Nanobody design against a DUF3015 domain-containing protein

The surface covered by the starting nanobody was a largely helical face of a DUF3015 domain-containing protein from a Bdellovibrionales bacterium, together with an adjoining loop. It offered hydrophobic side chains, scattered charges and exposed backbone. All structures and outcomes here were computed, and none was measured.

Target sequence: MLGRIAVILCLSFSSSSWGQDFSCGLIMGLGPGLKLIHFQNQKVSGAKDFAFARSSVLLTRQMSSNLADDLDVLVHRAGGQNAYATGVMKEMAGQFQVLAKDEKKAYTLGGWKEIISDQGERLETIAGQYQELLNFVCAAPIKPEQGQCWGYWPRQAQ

Starting nanobody: QVQLQESGGGLVQAGGSLRLSCAASGNIFSKNTMGWYRQAPGKEREFVAGITSSRATQYADSVKGRFTISRDNAKNTVYLQMNSLKPEDTAVYYCAVLEVIDVFDVEMTRYWGQGTQVTVSS

The predicted pose of the binder on its target:
Amino acid sequence: MLGRIAVILCLSFSSSSWGQDFSCGLIMGLGPGLKLIHFQNQKVSGAKDFAFARSSVLLTRQMSSNLADDLDVLVHRAGGQNAYATGVMKEMAGQFQVLAKDEKKAYTLGGWKEIISDQGERLETIAGQYQELLNFVCAAPIKPEQGQCWGYWPRQAQ
Amino acid sequence: QVQLQESGGGLVQAGGSLRLSCAASGNIFSKNTMGWYRQAPGKEREFVAGITSSRATQYADSVKGRFTISRDNAKNTVYLQMNSLKPEDTAVYYCAVLEVIDVFDVEMTRYWGQGTQVTVSS
């Protein structure tokens, strides 16, 4: 079942001298989704309620699944033309899959907050990987590209 | 403030070699991509080569196999080894650093050096 729903895509029409399927603008489009999941994790790190902490862990897992899928789409679009950028994106997708597939449970508020903290550490690793991706891909264009945006929000809340 | 100082330009015969250097001030060098760009008279500035903090490299197609970019993080210096130079390589060569100011809002800026002239005579 494909319960994921509409992602807002803002496409860049800029070109890169090293490839047509990858551009600085396309990679910048990952930023909004990464911001939302990072902000979600930071917001809930101070949770004082068991049910809220548990629900927040589950939401981060679902958002991670969606972001992993988005990265897989970008890897497919690269078509093997940029091995370094593709490798970084595959590492990011792998990190999100670890988050998405984690089935740890807790029986206390403190236990759920430890899981939230562990999620945060992995999200910081992913942010570093995204910075590396931006640094590599965005060096070639001289002018700031028109941004691409990817709206990454779980669509299961209907 | 970021300061970039290029050196190593000059006049060289076709087929010759030059090595450009760019020293960067501050700690911005170690975390960010360094790049070489060039601007020939009457043309737009173009990308030549880039190197990430992890030493991943990329090159413009026109210089692949002839130019090599490298970095020495201990000296905050990036280099461009230019071999088999051609008259069409004649340009002002600029060093730049690409700084990612905000990863999530995707705010980036580029700081430019003053440039160094490379002239390749036929």

Residues are numbered sequentially along each chain, not by an antibody scheme. Initially the binder's CDR1 met target N135, CDR2 lay against target Y84, E132 and F136, and CDR3 reached from target K35 to I142, where framework residues joined it.

The first design changed K to D at position 31 in CDR1 and Q to W at position 58 in CDR2, and was predicted to be strongly deleterious. Binder K31 had only grazed the target, whereas Q58 had rested on target F136 and hydrogen-bonded to its backbone. Tryptophan may have been unable to replace that bond, but the variant could not be placed reliably, leaving the cause uncertain.

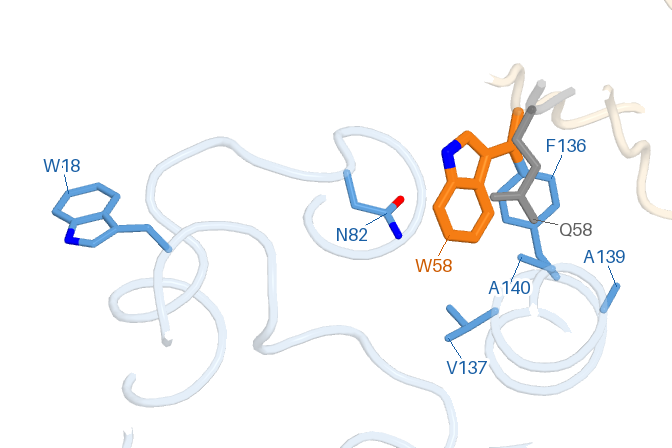
Q to W at position 58 near target N82, F136 and V137, with the old side chain gray, the new one orange and target residues blue. Each close-up shows one of several predicted models, with close polar atoms joined by dashes; the text follows the consensus of the predictions, so the two can differ.

In CDR3, F to L at position 104 with R to W at position 110 was expected to reduce affinity sharply. Binder F104 had nestled among target L34, K35, H38 and A127, while R110 had hydrogen-bonded to the backbone of target C138, P141 and I142. No dependable pose emerged, and losing either the ring or arginine's hydrogen-bond donors could have been responsible.

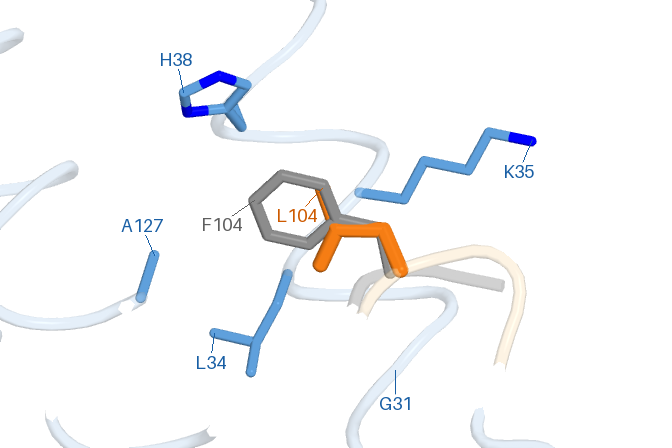
F to L at position 104, overlaid on the earlier pose, with target L34, K35, H38 and A127.

Combining Q to F at position 58 with V to Y at position 100 in CDR3 was predicted to destabilize the complex. Binder V100 had fitted against target Q131 and L134. Tyrosine may have crowded that spot, and phenylalanine could not supply glutamine's hydrogen bond, but the new contacts were unresolved. The starting nanobody remained the best design so far.

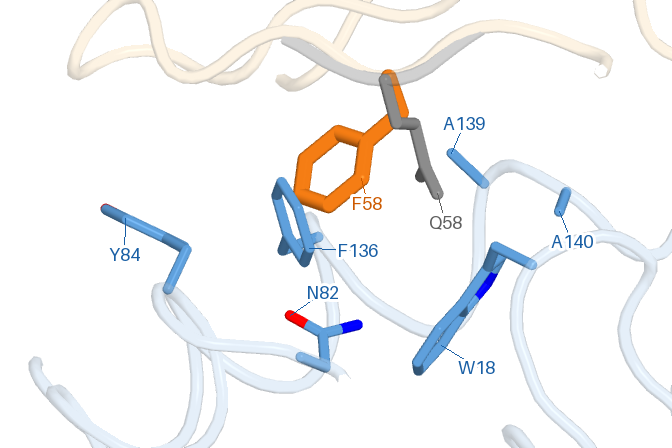
Q to F at position 58, overlaid on the earlier pose, with target N82, Y84 and F136.

A design with S to R at position 54 in CDR2 and T to I at position 109 in CDR3 was predicted to stabilize the complex. Serine's hydrogen bonds to target Y84 and E132 gave way to arginine lying against E132, a complementary charge. Threonine had lacked a steady partner, but isoleucine met target R155 and A157. Binder L98 and M108 also reached target P154, and M108 paired its backbone with that of target R155. Engaging the target's C-terminal tail plausibly helped, although neither substitution was tested alone. Both were carried forward.

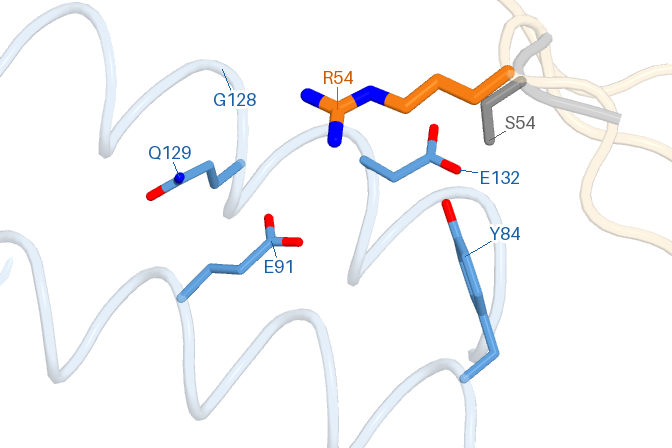
S to R at position 54, with target Y84, E91 and E132.

On that background, V to L at position 103 in CDR3 and R to W at position 110 were together predicted to be deleterious. Leucine kept valine's contacts with target Y130 and Q131 and added A127. Tryptophan leaned on target A139 and P154 but lost arginine's hydrogen bonds to the backbone of target C138, A139 and P141, suggesting that packing was a poor replacement for polar anchoring.

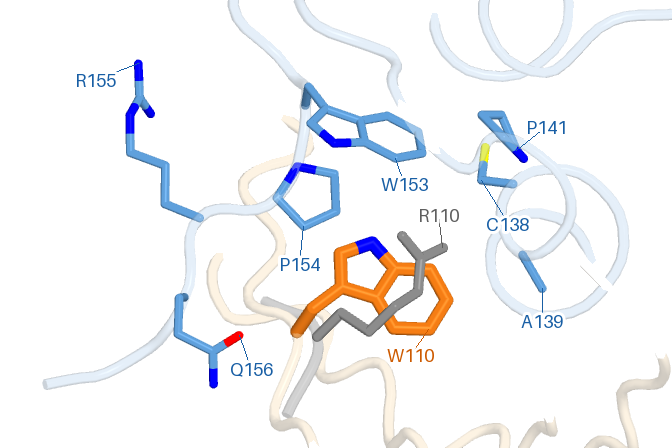
R to W at position 110, with target C138, A139, P141 and P154.

Changing T to A at position 52 in CDR2 and L to F at position 98 in CDR3 was predicted to be neutral. Alanine gave up a hydrogen bond to target E132 and only brushed F136. Phenylalanine retained leucine's contacts with target C138, A139 and P154 and added N135. Loss and gain may have cancelled, and neither substitution was kept.

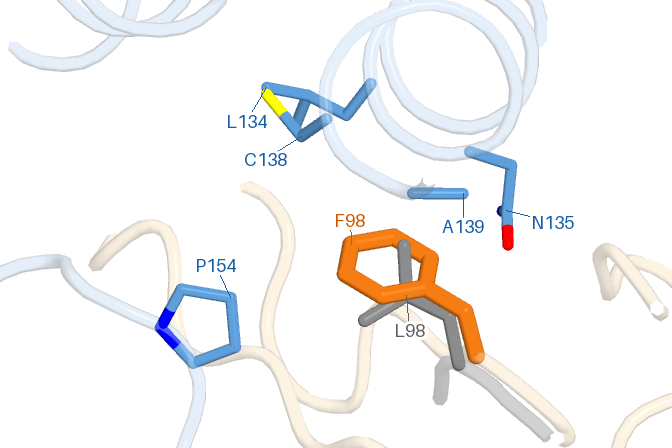
L to F at position 98, with target N135, C138, A139 and P154.

With T to Q at position 52 and D to H at position 105 in CDR3, affinity was expected to fall greatly. Binder T52 had hydrogen-bonded to target E132, and D105 had formed a salt bridge with target K35. Glutamine may have been too long, and histidine removed the negative charge, but there was no trustworthy pose to check either idea.

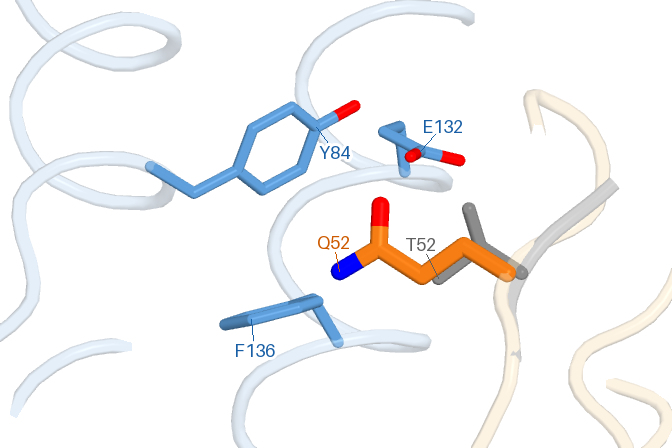
T to Q at position 52, overlaid on the earlier pose, with target Y84, E132 and F136.

The pairing of F to Y at position 104 with D to E at position 105 was expected to enhance affinity. Tyrosine preserved the ring's contacts and added a hydrogen bond to target H38, while glutamate maintained the salt bridge to target K35. The new bond offered a likely explanation, though the longer acid could also have contributed. This became the best design so far.

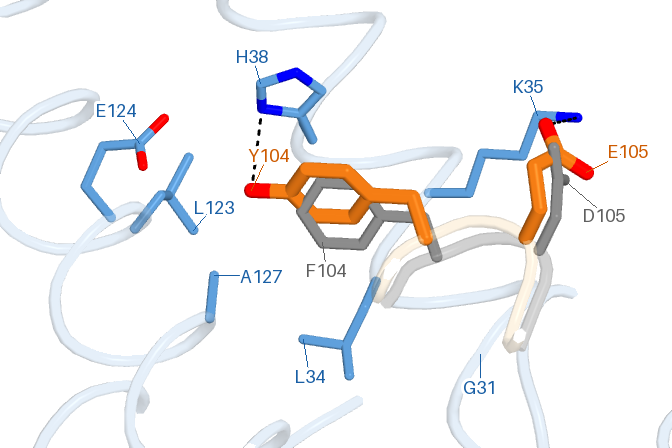
F to Y at position 104 and D to E at position 105, with target L34, K35, H38 and A127.

Substituting E to V at position 107 in CDR3 and R to S at position 110 was predicted to destabilize the complex severely. Valine touched target W153 in place of glutamate's salt bridge to target R155. Serine, probably too short to reach, lost arginine's hydrogen bonds to the target loop, and the binder shifted on the surface.

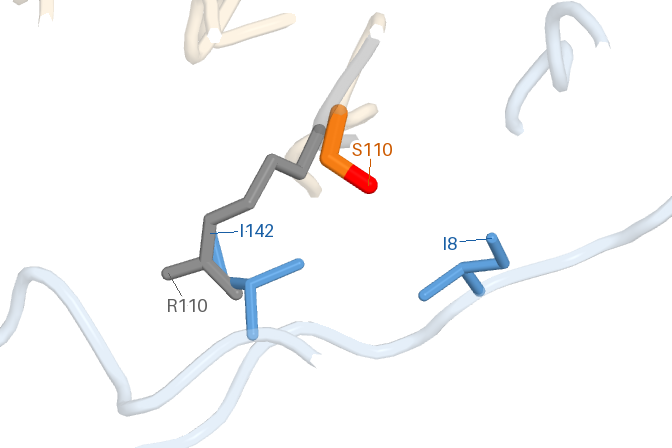
R to S at position 110, with the old binder overlaid on the new pose beside target I8 and I142.

Next came M to L at position 108 and I to V at position 109, a pair predicted to be strongly deleterious. Methionine had spanned target M28, L134, C138 and P154, whereas leucine reached only C138 and lost the backbone bond to target R155. Valine made no lasting contact. These chemically conservative substitutions apparently lacked the reach to hold the target's tail.

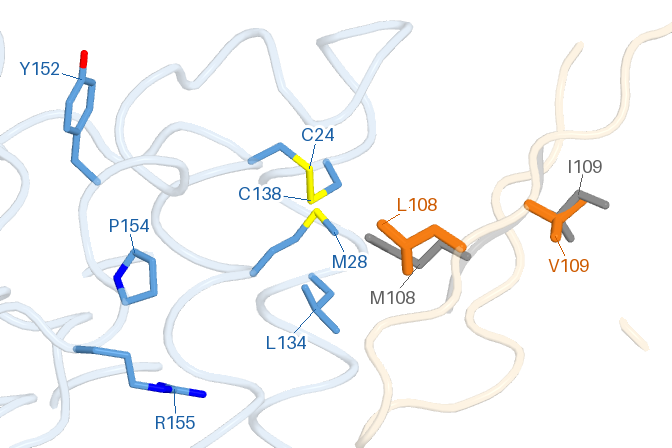
M to L at position 108 and I to V at position 109, with target M28, C138, P154 and R155.

A design carrying R to H at position 54 and V to F at position 106 in CDR3 was expected to reduce affinity substantially. Histidine still touched target E132 but would be mostly uncharged. Phenylalanine kept target M28 and L134 while losing G31 and Y152, perhaps because a rigid ring fitted poorly there.

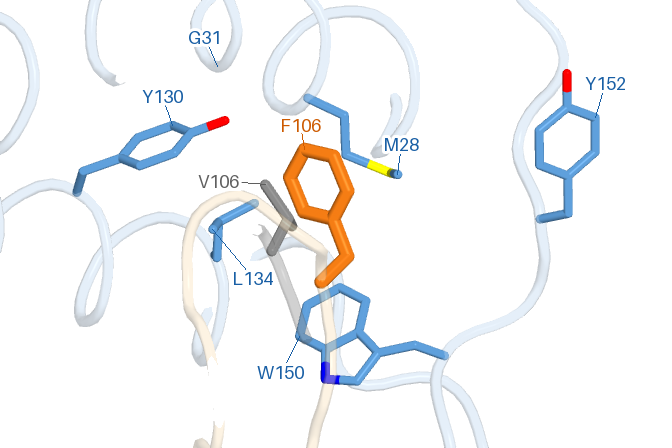
V to F at position 106, with target M28, G31, L134 and Y152.

Introducing T to P at position 52 and E to K at position 107 was predicted to destabilize the complex greatly. No reliable arrangement was found. Proline lacked the hydroxyl that had bonded to target E132 and may have distorted CDR2, while lysine might have repelled target R155, formerly a salt-bridge partner.

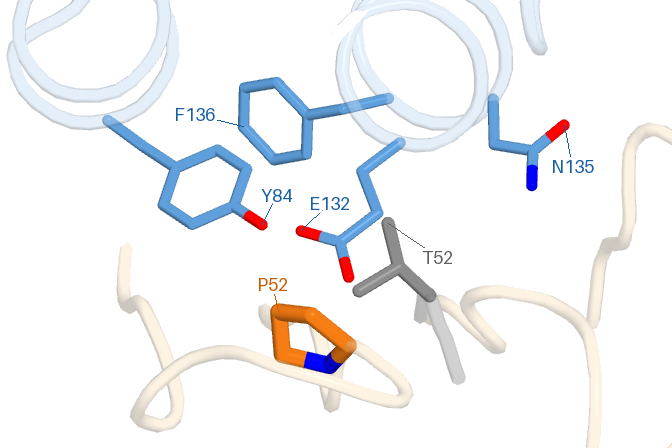
T to P at position 52, with target Y84, E132, N135 and F136.

For T to Y at position 52 with Y to L at position 104, the predicted effect was highly deleterious. Binder Y52 touched target Y84, E132, N135 and F136 but lost the hydrogen bond to E132. Binder L104 lost both the bond to target H38 and contact with A127. Broader packing in CDR2 seemingly did not offset these losses.

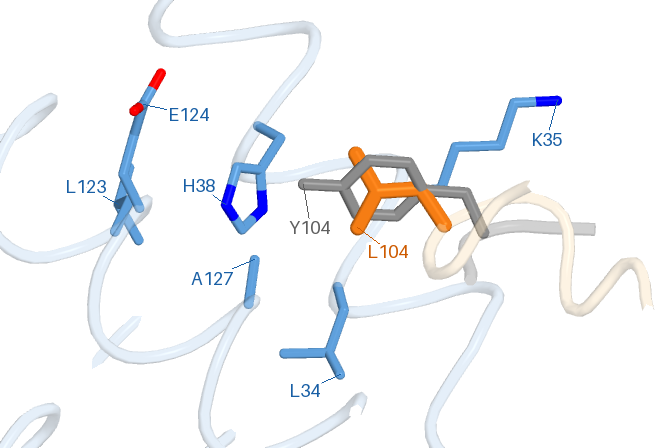
Y to L at position 104, with target L34, K35, H38 and A127.

Together, Q to R at position 58 and Y to W at position 104 were predicted to be neutral. Arginine kept the hydrogen bond to the backbone of target F136 and added one to V137. Tryptophan stayed against target L34, H38 and A127, without the H38 hydrogen bond or K35 contact. Retaining a donor and a ring may have sufficed, but the best design so far was unchanged.

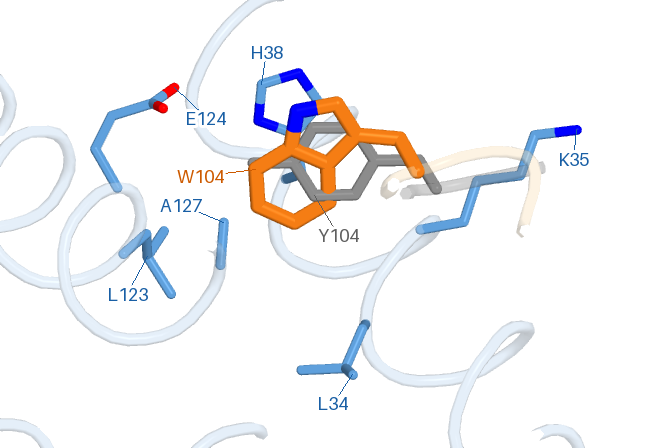
Y to W at position 104, with target L34, K35, H38 and A127.

The combination of L to F at position 98 and V to L at position 106 was predicted to be beneficial. Phenylalanine added contact with target A139, and leucine exchanged target G31 for Y130 while retaining M28, L134 and Y152. Fuller hydrophobic packing may have outweighed losses elsewhere, including the salt bridge from binder E107 to target R155. Binder F98 had earlier appeared with a different partner and background, so neither substitution could take sole credit. Both were kept.

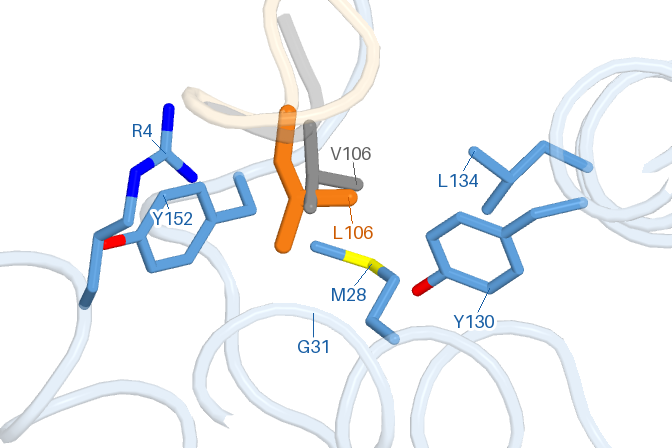
V to L at position 106, with target M28, Y130, L134 and Y152.

That design was the best overall, carrying R54, F98, Y104, E105, L106 and I109. Its interface was modelled with confidence, and the complex was predicted to be far more stable than the starting one.

Final nanobody: QVQLQESGGGLVQAGGSLRLSCAASGNIFSKNTMGWYRQAPGKEREFVAGITSRRATQYADSVKGRFTISRDNAKNTVYLQMNSLKPEDTAVYYCAVFEVIDVYELEMIRYWGQGTQVTVSS

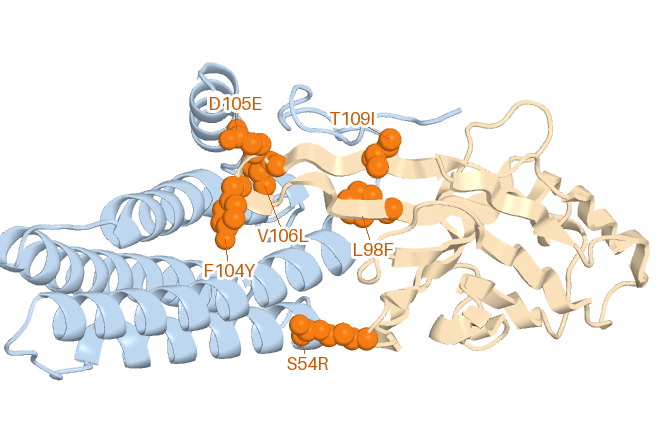
The final complex, with the target pale blue, the binder pale orange and side chains that differ from the start as orange spheres.

Overall, the predictions favored an interface carried mainly by CDR3, although paired substitutions made each preference an inference. They favored an aromatic ring at binder position 104, particularly tyrosine beside target H38, and an acid at 105, which finally bridged to target R4 and K35. Binder F98, L106, M108 and I109 supplied hydrophobic contact across the target's helices and tail, and binder R110 anchored the loop backbone. In CDR2, they favored a small residue at 52, arginine at 54 opposite target E132, and a flexible hydrogen-bond donor at 58. Designs were predicted to fare worse when they included aromatics at binder positions 58, 100 or 106, larger residues or proline at 52, leucine at 104, shorter side chains at 108 and 109, loss of the acid at 105 or 107, or replacement of R110.